Nanobody variants against a bacterial mRNA interferase

Target, a bacterial mRNA interferase: MVIRKGSLYWVDFSPAKGSDPMGKRPGLVLQNDLLNDSKLNTVIVAAITSTMKFGELPGNVSLHKGEANLPRPSVINMTQIKTVDKRSLKEKIGTLSKDRMAQVHDGLNLIMDLSESLC

Starting nanobody, numbered sequentially along the chain: QVQLVETGGGLVQPGGSLRLSCTASGFDFRLMAMNWVRQAPGKGLEWLSGIAGVTLRTYYVDSVKGRFTISRDNAKNTLYLQMNSLQPDDTAVYFCARAGGMGIGYLDFFPYWGQGTQVTVSS

All structures and effects described here are predicted, and none is measured.

1. The effect of G100R/F109A on predicted binding is strongly detrimental, so the starting design remains the running best. In the binder's CDR3, G100 only grazes target G55 and E56, while F109 lies against target S62, L63 and H64. The mutant cannot be placed reliably on the target. Loss of the aromatic ring, crowding by the arginine or both could be responsible.

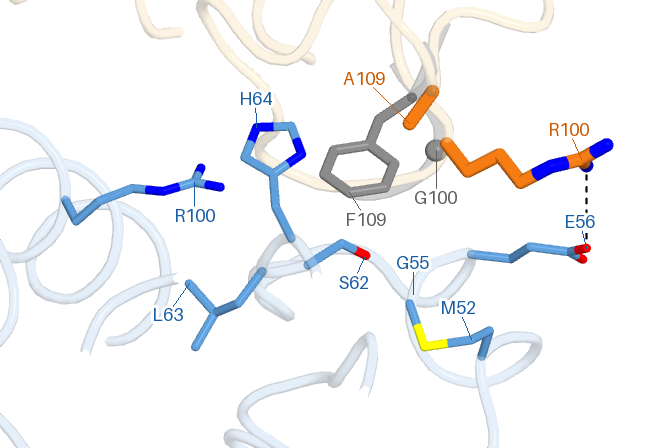
Binder G100R/F109A with target M52, G55, E56, S62, L63, H64 and R100, showing old side chains in gray, new ones in orange and target residues in blue. Dashes in these pictures mark polar contacts in a single prediction; some don't hold up in repeat predictions, and the text doesn't count them.

2. In the presence of G100K/F109N, modelled binding appears greatly diminished, and the pair is dropped. Again no dependable binding geometry emerges. A long, positive side chain replaces the glycine, and a small amide is probably a poor substitute for the ring against target S62 to H64, but the two effects cannot be separated.

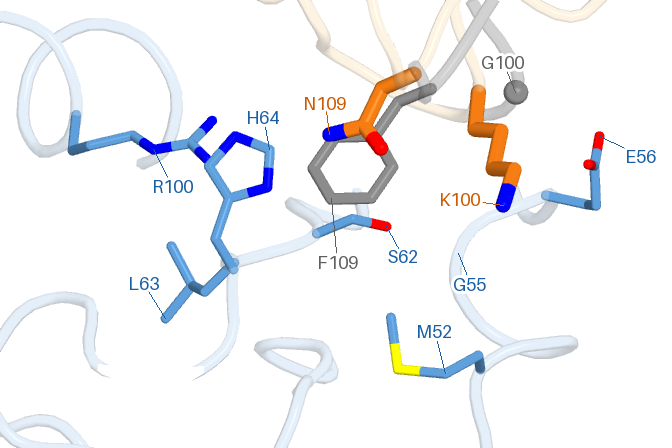
Binder G100K/F109N with target M52, G55, E56, S62, L63, H64 and R100.

3. Against the target, the M102F form is predicted to perform far worse than the running best and is set aside. Binder M102, in CDR3, nestles among target G59, N60, V61, D106 and G107, with a backbone-to-backbone hydrogen bond to N60. The mutant's placement is uncertain, which suggests that a rigid ring suits this site less well than a flexible, unbranched chain.

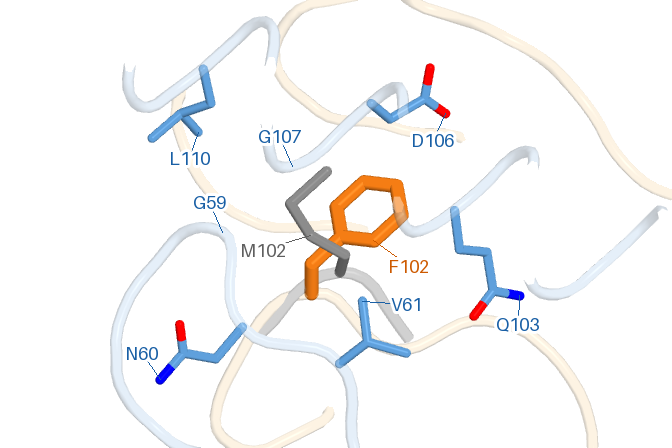
Binder M102F among target G59, N60, V61, Q103, D106, G107 and L110.

4. The computed effect of G53P on binding is strongly favorable, and this mutant becomes the running best. Binder G53, in CDR2, has no consistent contact, whereas the proline rests against L110 on a target helix. The gain belongs to this substitution alone. It plausibly comes from the added hydrophobic contact, and proline may also stiffen the loop in a useful shape.

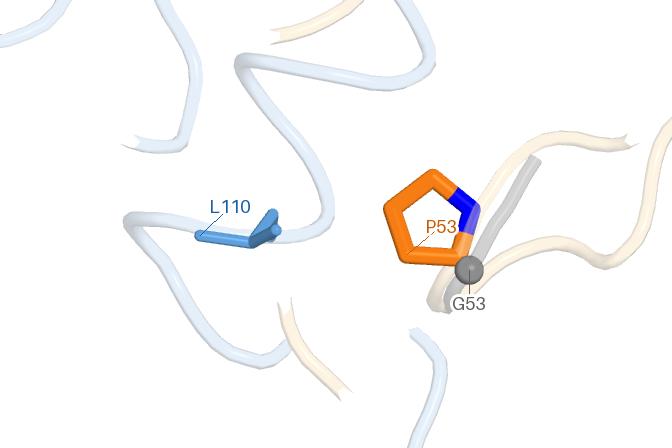
Binder G53P beside target L110.

5. With M32F/G103N, predicted binding appears enhanced, and both substitutions join the running best. In CDR1, M32 only brushes target E56 and P58, while F32 sits against P58. In CDR3, G103 has a glancing contact with target Q103, while N103 leans on the strand residue S62 of the target and hydrogen-bonds to its backbone. Binder L31 and P53 lose their packing against target L110, as does M102 against target N60. A ring against proline and an amide against a strand backbone are both sensible pairings, and either could outweigh those losses.

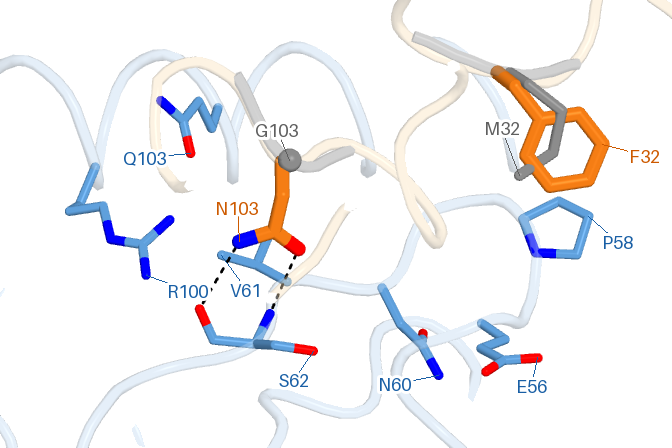
Binder M32F/G103N with target E56, P58, N60, V61, S62, R100 and Q103.

6. The M102F/F109A form is expected to bind far worse than the running best, which stays unchanged. The substitutions remove the methionine lodged among target G59, V61, D106 and G107 and the ring covering target S62 to H64. No reliable complex results. M102F was already damaging alone, so this says little about the separate cost of F109A.

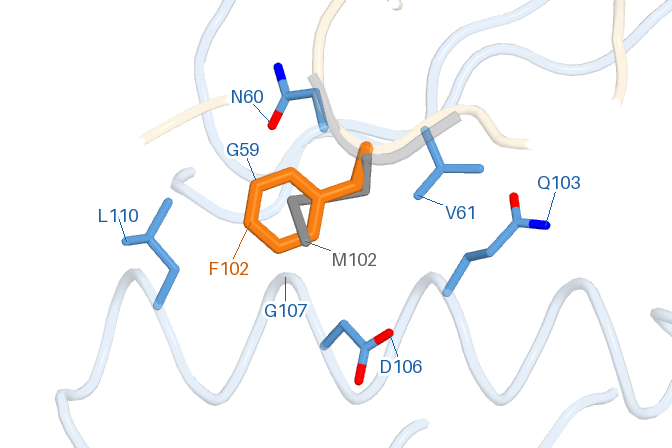
Binder M102F with target G59, N60, V61, Q103, D106, G107 and L110.

7. The effect of G101R/F109D on modelled binding is severely detrimental, and neither is kept. Binder G101, in CDR3, shares a backbone hydrogen bond with target G55, a close approach that may leave little room for arginine. F109D puts a short, charged group where a ring met target S62 to H64. Both explanations are tentative, since the mutant has no trustworthy placement.

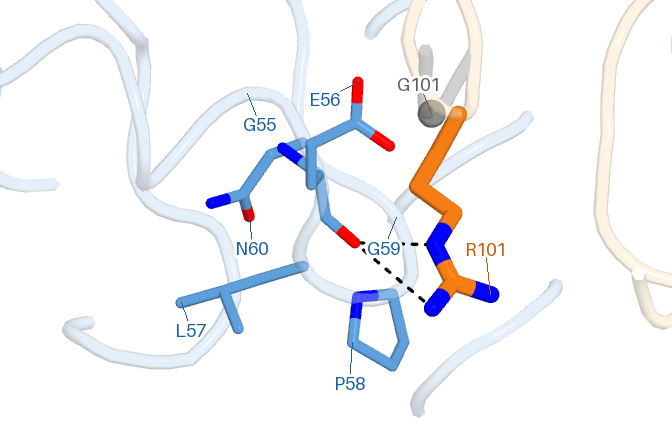
Binder G101R with target G55, E56, L57, P58, G59 and N60.

8. In the presence of M102Q/Y106D, computed binding appears enhanced, and the pair is carried forward. Binder Q102, unbranched like methionine, keeps the contacts with target G59, V61 and G107 and the backbone bond to N60, though it no longer rests on target D106. Further along CDR3, Y106 lies against target H64 and R100; the aspartate replacing it hydrogen-bonds to H64 and forms a salt bridge with R100. Binder N103 gains contact with target V61, and F109 with target M52. Binder I104 trades its backbone bond to target Q103 for packing, and D108 loses its bond to target H64. The new charge pair is a plausible source of the gain, but neither substitution is tested alone.

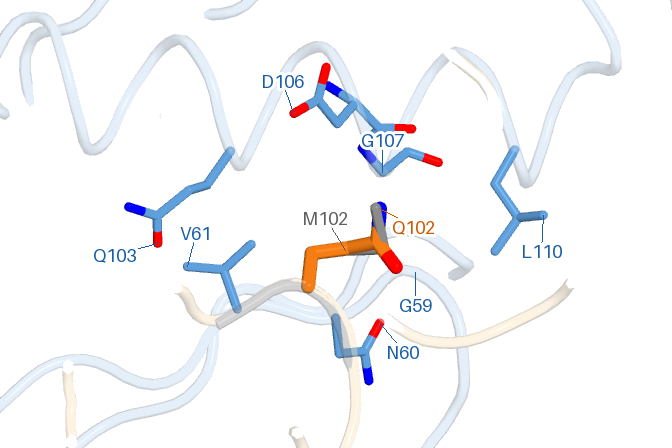
Binder M102Q among target G59, N60, V61, Q103, D106, G107 and L110.

9. Against the target, the F32Y/Q102F form is predicted to perform far worse than the running best and is dropped. Binder Y32 meets target P58 as F32 does. F102 keeps the backbone bond to target N60 and reaches P58, D106 and L110, but leaves V61, and the salt bridge from binder R57 to target D106 disappears. Given mutant 3, the ring at binder position 102 is the likelier cause, although the added hydroxyl may contribute.

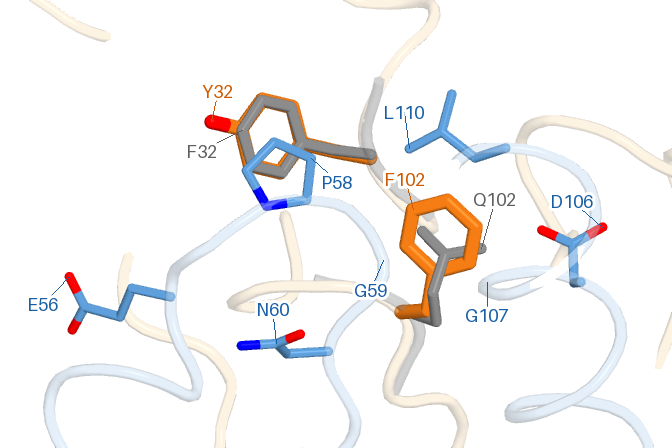
Binder F32Y/Q102F with target E56, P58, G59, N60, D106, G107 and L110.

10. The predicted effect of R57Y on binding is about neutral, so the running best keeps R57. This CDR2 arginine touches target A102 and forms a salt bridge with target D106; tyrosine retains only the A102 contact. Binder Y59 also loses its hydrogen bond to target D106, and T55 its contact with target N109. In exchange, binder P53 and V54 settle against target D106, with V54 adding a backbone hydrogen bond. The loop seems able to compensate by holding the same aspartate in another way.

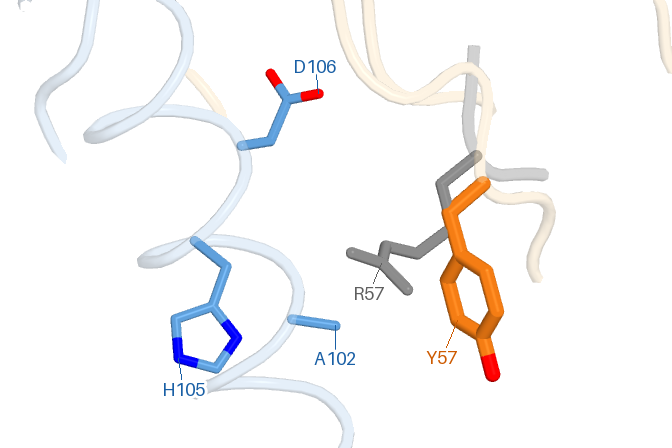
Binder R57Y beside target A102, H105 and D106.

11. With A52S/Q102F, modelled binding appears greatly diminished, and the running best stands. In CDR2, S52 keeps the alanine's contact with target D106 and adds a hydrogen bond to it. Binder F102 again gives up target V61 for P58, D106 and L110, and binder R57 again loses its salt bridge. The resemblance to mutant 9 points to the phenylalanine. The broken bridge may not be the whole reason, since mutant 10 tolerates its loss.

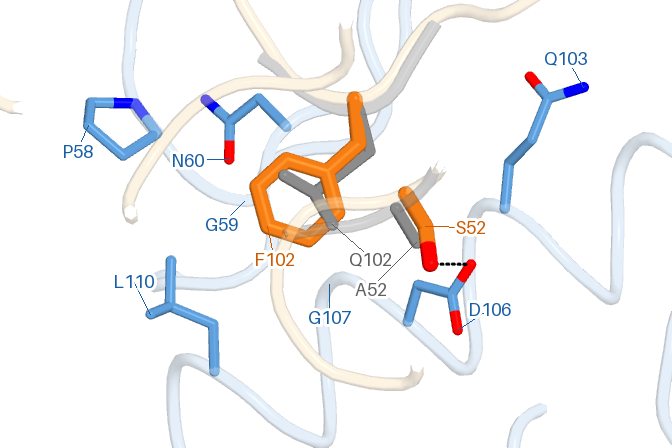
Binder A52S/Q102F with target P58, G59, N60, Q103, D106, G107 and L110.

12. The Q102F/N103P form is computed to bind worse than the running best and is not retained. Here binder F102 keeps target V61 and makes backbone bonds to both N60 and S62. P103 touches target S62 and R100 but lacks the asparagine's hydrogen bond. Binder P53 regains target L110, I104 regains its backbone bond to target Q103, and binder D106 rests against target H64. However, binder T55 loses packing against target D106, as do R57 and Y59 against target A102. The penalty is smaller than in other F102 mutants, perhaps because proline helps seat the ring at some cost to CDR2.

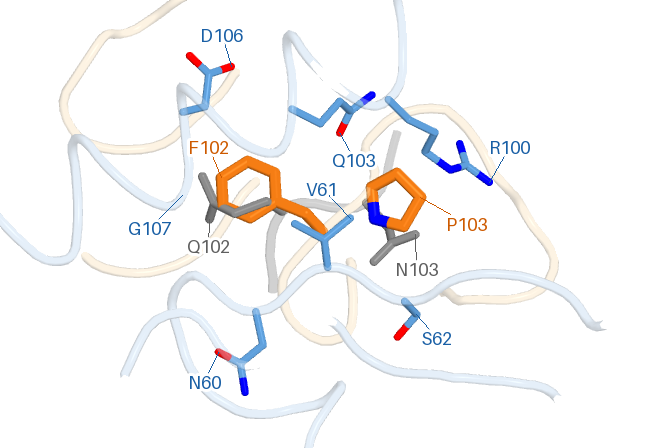
Binder Q102F/N103P with target N60, V61, S62, R100, Q103, D106 and G107.

13. The effect of L31V/G100A on predicted binding is roughly neutral, and neither is adopted. In CDR1, L31 now contacts target P58, and valine touches both P58 and L110. Binder A100, like the glycine, only skims target G55, E56 and L57. Glycine therefore seems dispensable there, at least when the replacement is small.

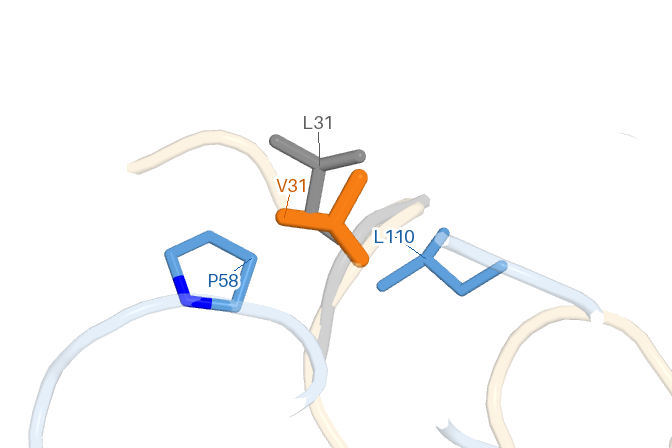
Binder L31V with target P58 and L110.

14. In the presence of I104H, computed binding appears diminished, so the isoleucine stays. Both residues at this CDR3 position lie against target Q103, and H104 adds a backbone hydrogen bond to it. However, binder Q102 loses target V61, and F109 loses target M52. The more polar ring may shift the loop, costing more in packing than the bond returns.

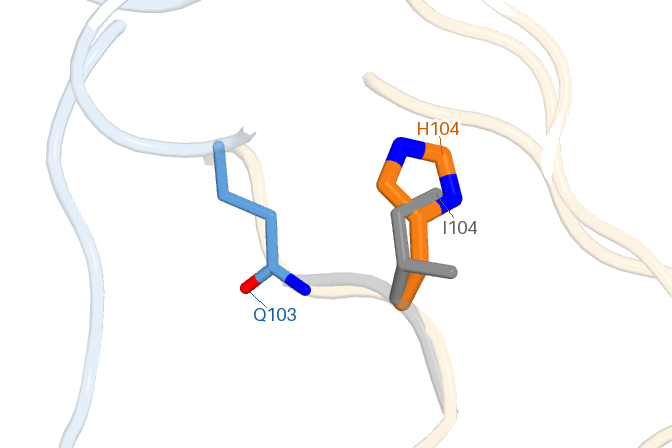
Binder I104H beside target Q103.

15. Against the target, the Y59R/N103R form is predicted to perform worse than the running best and is dropped. Binder R59 forms a salt bridge with target D99 but gives up the tyrosine's contact with A102 and hydrogen bond to target D106. Binder R103 keeps the bond to the target S62 backbone and adds one to Q103, but leaves V61 and brings its positive charge close to target R100. Binder I104 swaps packing for a backbone bond to target Q103, and binder D106 gains packing against target H64. Binder T55 and Q102 lose packing against target D106 and V61, respectively. Charge repulsion and a looser hold on the helix could each contribute.

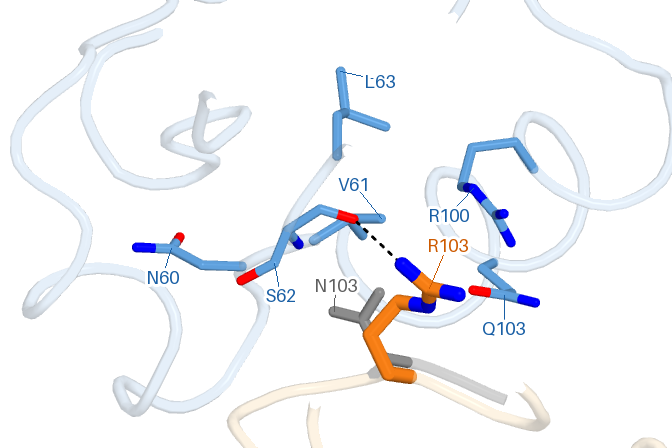
Binder N103R with target N60, V61, S62, L63, R100 and Q103.

The best design overall is mutant 8, which carries M32F/G53P/M102Q/G103N/Y106D relative to the start. It is predicted to bind far better than the starting nanobody, and its interface is modelled with confidence.

Final sequence: QVQLVETGGGLVQPGGSLRLSCTASGFDFRLFAMNWVRQAPGKGLEWLSGIAPVTLRTYYVDSVKGRFTISRDNAKNTLYLQMNSLQPDDTAVYFCARAGGQNIGDLDFFPYWGQGTQVTVSS

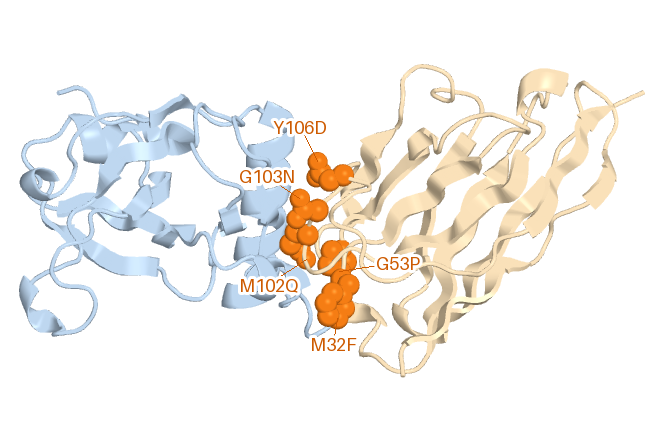
The whole final complex, with the target in pale blue, the binder in pale orange and side chains that differ from the start as orange spheres.

The predictions favor a CDR3 that hydrogen-bonds to the target backbone, through binder G101 to target G55, Q102 to target N60 and N103 to target S62. Binder position 102 does best with a flexible, unbranched side chain such as glutamine or methionine, and position 104 prefers isoleucine to histidine against target Q103. The favored design also pairs an aspartate at binder position 106 with target R100 and H64. It keeps F109 over target S62 to H64, although that ring is only ever replaced alongside another substitution.

In CDR2, the predictions favor proline at position 53, the clearest single gain, even though its contact with target L110 does not persist. Binder T55, R57 and Y59 supply polar partners for target D106, with tyrosine tolerated at 57, and V54 covers target L110. In CDR1, hydrophobic residues at 31 and 32 suit target P58.

The predictions argue most consistently against phenylalanine at binder position 102, even where it touches more of the target. On the weaker evidence of paired substitutions, they also discourage small or polar replacements for binder F109, arginine at binder positions 59, 101 and 103, and long, positive side chains at binder position 100.